# Side-chain requirements at a nanobody interface with a PepSY-like protein

The target was the beta-lactamase-inhibitor-like PepSY-like domain-containing protein from Flavobacterium.

Target sequence: MKKKNLLLAILFSLTLSVGATTYESTVLPVIEGKQEKEYRKIDVSQVPADVLKSISAKYAGYSLTEAFVSEDAEYKVALLKEGNKVTAFYKATGEFIKEA

Starting nanobody, numbered sequentially along the chain: QLQLVESGGGLVQAGGSLRLSCTASGRAFIMGWFRQGPGKEREFVALIRVSDGITYYADSVKGRFTISRDNAKNTLYLQMNSLKSEDTAVYYCAAVQEDPARDILFFYWGKGTRVTVSS

Structure prediction before any mutation:
Amino acid sequence: MKKKNLLLAILFSLTLSVGATTYESTVLPVIEGKQEKEYRKIDVSQVPADVLKSISAKYAGYSLTEAFVSEDAEYKVALLKEGNKVTAFYKATGEFIKEA
Amino acid sequence: QLQLVESGGGLVQAGGSLRLSCTASGRAFIMGWFRQGPGKEREFVALIRVSDGITYYADSVKGRFTISRDNAKNTLYLQMNSLKSEDTAVYYCAAVQEDPARDILFFYWGKGTRVTVSS
């Protein structure tokens, strides 16, 4: 009984922190928005032709050294040219998403 | 290192035809053509997967251009028909070569061959 109520009181005390303004800003947005997308490693030969043509167009002279795919079919590729490393992200259609 | 050598570029009148060739010094897993017009970014034209001959085309060239390959000669072709002024560009042969021992892809381009379509 007391241990259950202590856990509930901890949760309520977080909601009752000093001043009404601190109540709303702290926890929910961090929890909701901050799962990082999971990628699994694949062989570079498994990268779709549409993605490879887009890489060829933008990253002439690079090598593709690692490839990954997410559950929603986004591709993460590690590219290398003369020590310059680039990570790029593509949709399965070959649409460029971003460079990191 | 894979070498790619293009040939067959030149001056041609609109509505005309031209055939580009690209000889590769070794096997590739994908071969294709890109082009770069004056003041434009490089754009995809066509590719062929060497293992099964499946082809892909840019919408701007579908029905006018045909990519093909002679496996025995390691030679890639681009047959260009019904040429338009907007097809004026340097055409680059491109290849993707796999190193399966390292699980790496290499992206090679040739030096290009110029195609000029006059009206």

All structures and effects described here were predicted, and none rests on a binding measurement.

## The binder's long loop and target residues 43 to 64

The first variant carried D103M. Binder D103 lay against target D43 and V44 and hydrogen-bonded to the V44 backbone, despite the like charge on D43. Predicted affinity decreased sharply relative to the starting design, which served as the reference. The variant could not be placed reliably on the target, suggesting that the hydrogen bond mattered more than relief of the repulsion.

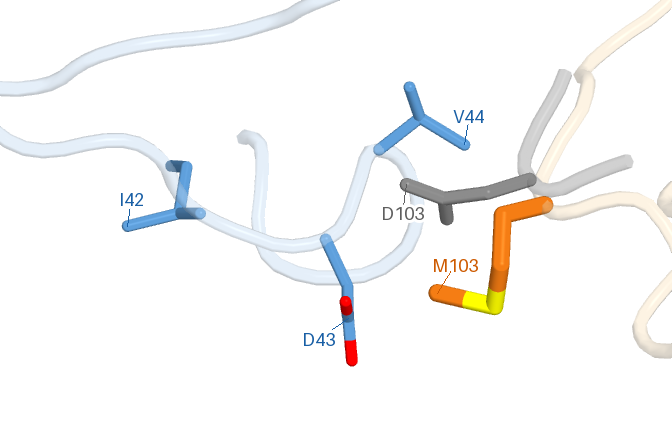
D103M laid onto the reference pose, with the old side chain in gray, the new one in orange and target I42, D43 and V44 in blue. Only one of the repeated predictions is pictured each time, with dashes for its possible hydrogen bonds; the text goes by what most predictions agree on, which may be fewer bonds.

V96H replaced a binder valine that only grazed target S56. The mutation was predicted to be very harmful. No dependable binding mode emerged, possibly because a polar ring fitted poorly beside the target helix.

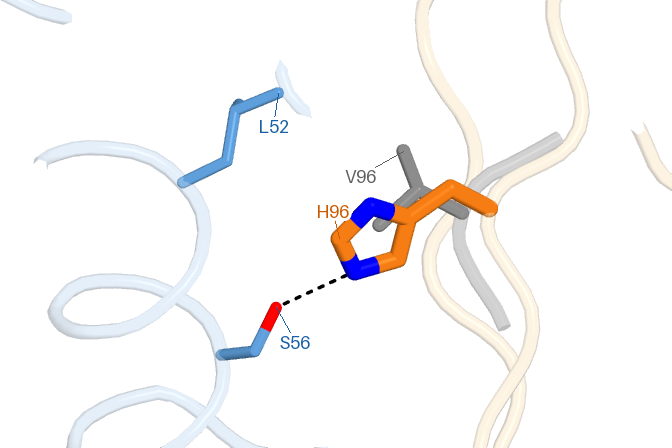
V96H beside target L52 and S56.

D103K put a positive charge in place of the aspartate that contacted target D43 and V44. Predicted binding was reduced, though less than with methionine, and the complex was uncertain. Attraction to D43 may have offered some compensation, but neither replacement could reproduce the short hydrogen-bond acceptor of aspartate.

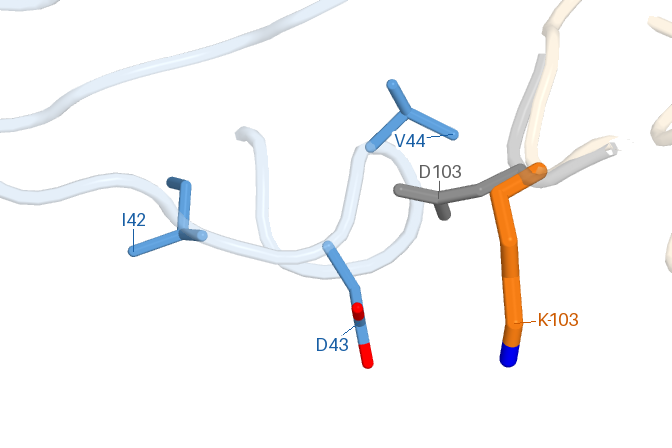
D103K with target I42, D43 and V44.

Binder F107, which rested on target L52, I55, S56 and L64, was shortened by F107V. This was expected to reduce affinity greatly. Although the new contacts could not be established, valine was probably too small to cover this largely hydrophobic patch.

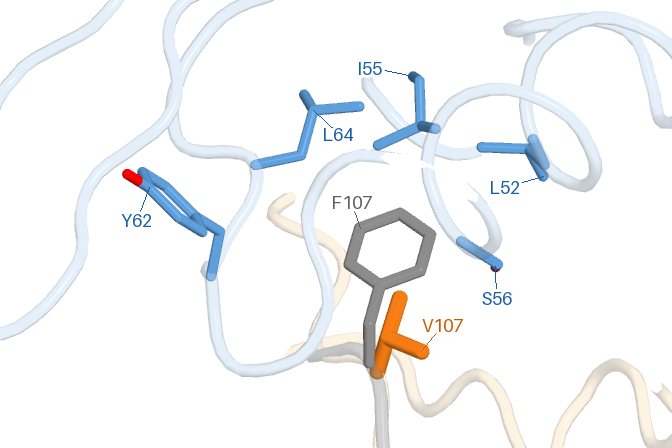
F107V laid onto the reference pose among target L52, I55, S56, Y62 and L64.

## The target helices at S45 and L52 and the strand at L64

F29W enlarged a binder ring that made glancing contact with target S45 and L52. Predicted affinity decreased. The model gave no trustworthy arrangement, and the bulkier indole may have been hard to accommodate.

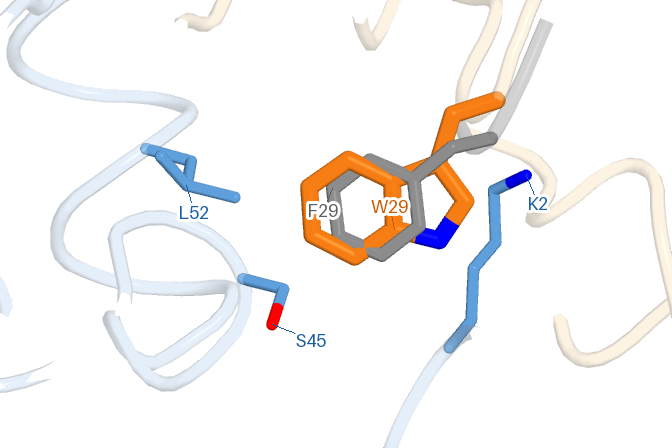
F29W with target K2, S45 and L52.

L105D changed a binder leucine that sat against target V44, L52 and L64 and shared a backbone hydrogen bond with L64. Predicted binding was strongly reduced. The binder's position became uncertain, plausibly because burying a carboxylate among nonpolar side chains is costly.

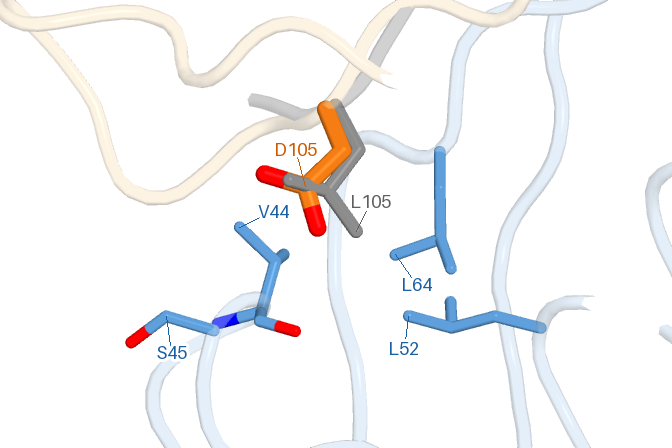
L105D overlaid on the reference pose, with target V44, S45, L52 and L64.

At the next binder position, F106V removed a ring that leaned on target S63. A large decrease in predicted affinity followed, with no reliable complex to inspect. The modest original contact did not explain so large an effect, although branching at valine's β-carbon might have disturbed the loop.

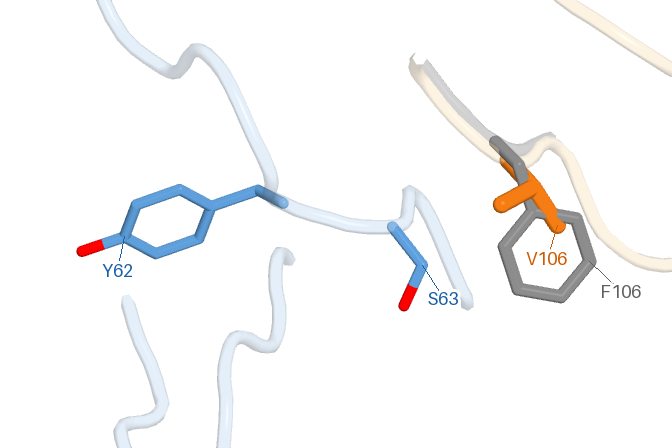
F106V laid onto the reference pose beside target Y62 and S63.

F29Q substituted a flexible amide for the ring that brushed target S45 and L52. It was predicted to be highly harmful and left the binding mode unresolved. Given how little of the target F29 touched, its ring may have helped to support the binder's own loops.

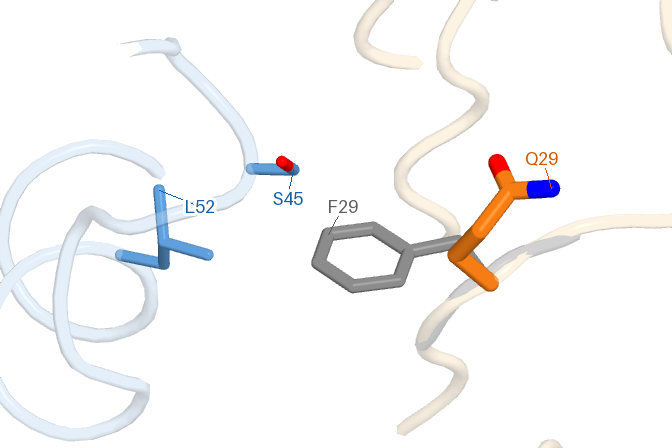
F29Q overlaid on the reference pose, with target S45 and L52.

L105I exchanged the leucine contacting target V44, L52 and L64 for its isomer. Predicted affinity fell steeply, and no credible placement was obtained. Because size and hydrophobicity were preserved, shape was the likely cause, with a branch next to the backbone suiting this site poorly.

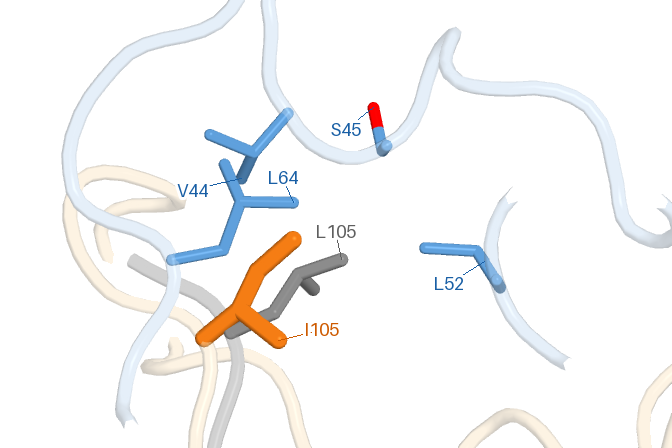
L105I laid onto the reference pose among target V44, S45, L52 and L64.

## The helical face from V44 to S56

Binder E98, which scarcely reached target S45, was mutated in E98T. The change was expected to reduce affinity substantially. With the complex poorly defined, the cause remained unclear, but removing the negative charge was evidently not sufficient to help.

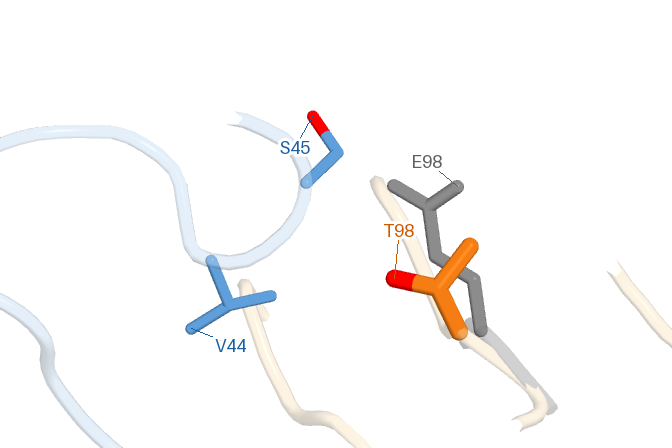
E98T overlaid on the reference pose beside target V44 and S45.

E98Y replaced the same glutamate, at the margin of target S45, with an aromatic residue. Predicted affinity increased greatly, and this variant became the reference. Y98 lay against target V44 and S45, while binder F29 settled onto S45. The broad ring probably supplied a contact surface that neither glutamate nor threonine could offer.

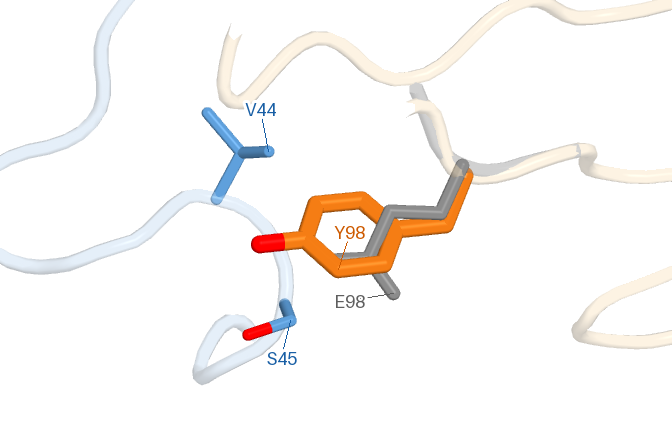
E98Y with target V44 and S45.

On this background, V96I added a carbon to the valine that skimmed target S56. Predicted binding was improved, and the mutation was carried forward. I96 reached target L52, although binder F107 lost its contact with that residue. A slightly longer aliphatic chain apparently matched the leucine in a way that polar histidine could not.

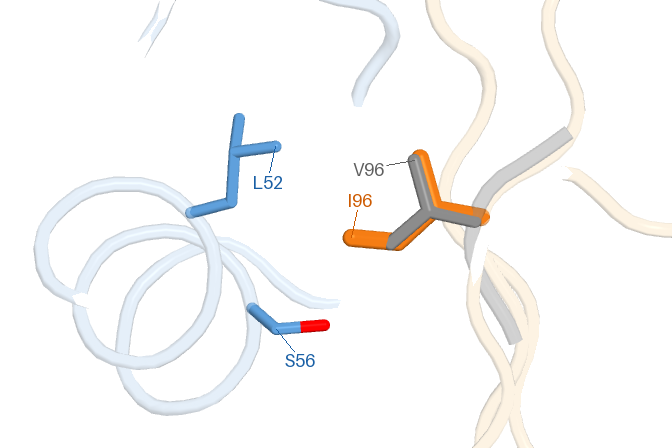
V96I beside target L52 and S56.

F29L put an aliphatic side chain in place of the ring now resting on target S45. Against the reference containing E98Y and V96I, it was predicted to be very harmful. L29 made no persistent target contact. Binder F107 regained target L52, but binder F34 and Y56 lost their contacts with target K53 and A49, respectively. Together with the tryptophan and glutamine variants, this suggested that the size and flatness of phenylalanine helped to seat the binder.

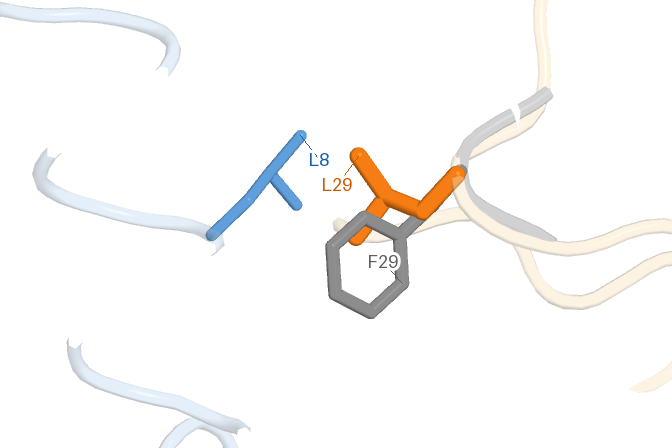
F29L with target L8, the earlier binder laid onto the variant's pose.

I30Y introduced a phenol ring where binder I30 had only brushed target L52. The mutation was predicted to be helpful and joined E98Y and V96I in the reference. Y30 covered target A49 and L52, while binder L47 lost contact with target K53. The added coverage of the helix presumably outweighed that loss.

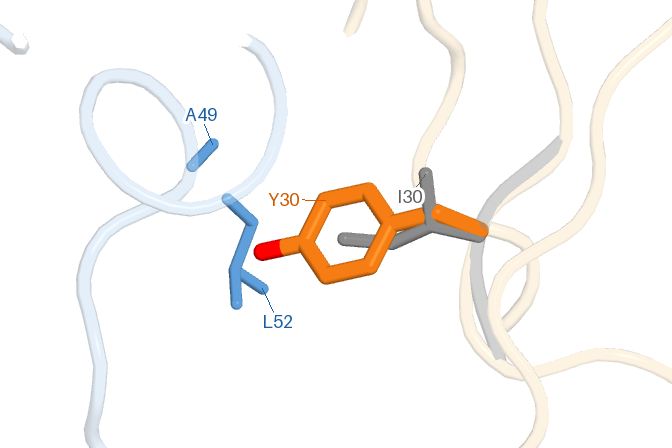
I30Y with target A49 and L52.

## The target strand at S63 and L64

F106N placed a small amide where the binder's phenylalanine met target S63. Predicted binding was essentially unchanged, so the reference kept F106. N106 formed a hydrogen bond to S63, which may have compensated for the lost packing. A ring thus seemed dispensable here, although the contrast with valine could also have reflected the mutations acquired in between.

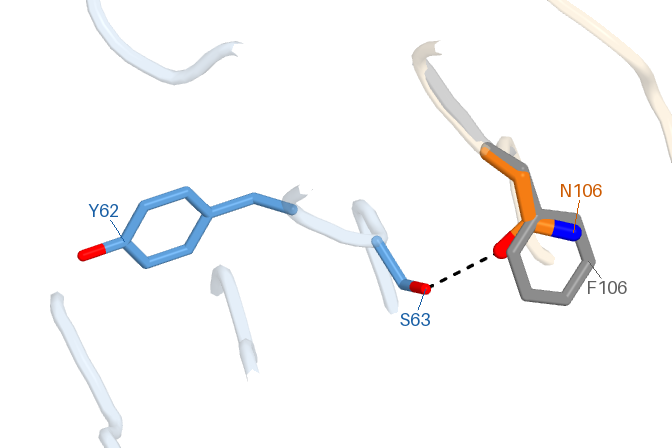
F106N beside target Y62 and S63.

L105F enlarged the binder leucine lodged against target V44, L52 and L64. It was predicted to be harmless but offered no clear gain, and the reference retained L105. F105 preserved those contacts and the backbone hydrogen bond to L64, and also reached target S45. However, binder F29 no longer packed against S45, nor binder D103 against V44, so gains and losses may have cancelled. Like leucine, phenylalanine is nonpolar and unbranched at the β-carbon, which could explain its acceptance, though aspartate and isoleucine were tested on a different background.

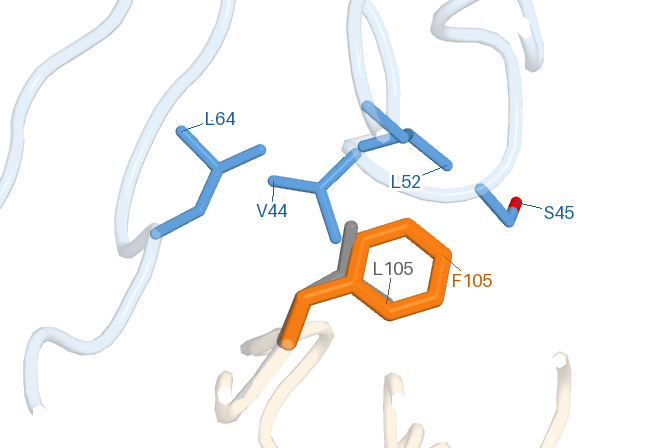
L105F among target V44, S45, L52 and L64.

## The interface as a whole

The best design in the series combined I30Y, V96I and E98Y, and its predicted binding was greatly improved over the start, with a confidently modelled interface.

Final sequence: QLQLVESGGGLVQAGGSLRLSCTASGRAFYMGWFRQGPGKEREFVALIRVSDGITYYADSVKGRFTISRDNAKNTLYLQMNSLKSEDTAVYYCAAIQYDPARDILFFYWGKGTRVTVSS

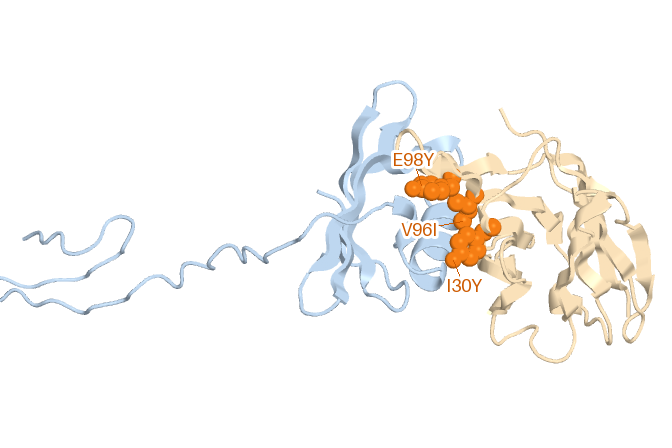
The whole final complex, with the target in pale blue, the binder in pale orange and the side chains of I30Y, V96I and E98Y as orange spheres.

The predictions favored a binder that covered the hydrophobic surface between the target's helices and its adjacent strand. Binder L105 and F107 occupied this surface in the final model, where F107 again touched target L52. Their backbones also hydrogen-bonded to the strand, L105 to target L64 and F107 to target G61 and Y62. Position 105 suited a nonpolar residue without β-branching, and position 107 a large ring. At binder position 103, aspartate was preferred despite the neighbouring target D43, probably for its hydrogen bond to the V44 backbone. Position 106 accepted either phenylalanine or asparagine opposite target S63.

Along the helices, the favored binder residues were tyrosine at 98 against target V44 and S45, tyrosine at 30 against A49 and L52, isoleucine at 96 against L52, and phenylalanine at 29 against S45. Binder F34, F44, Y56, I104 and W109 completed the interface, but their preferences were not tested.

Every predicted gain came from giving a marginally contacting binder residue a larger side chain with more nonpolar surface, although enlargement alone was not sufficient. The predictions argued against tryptophan, glutamine or leucine at 29, histidine at 96, methionine or lysine at 103 and aspartate at 105, and against the β-branched replacements tried at 98, 105, 106 and 107.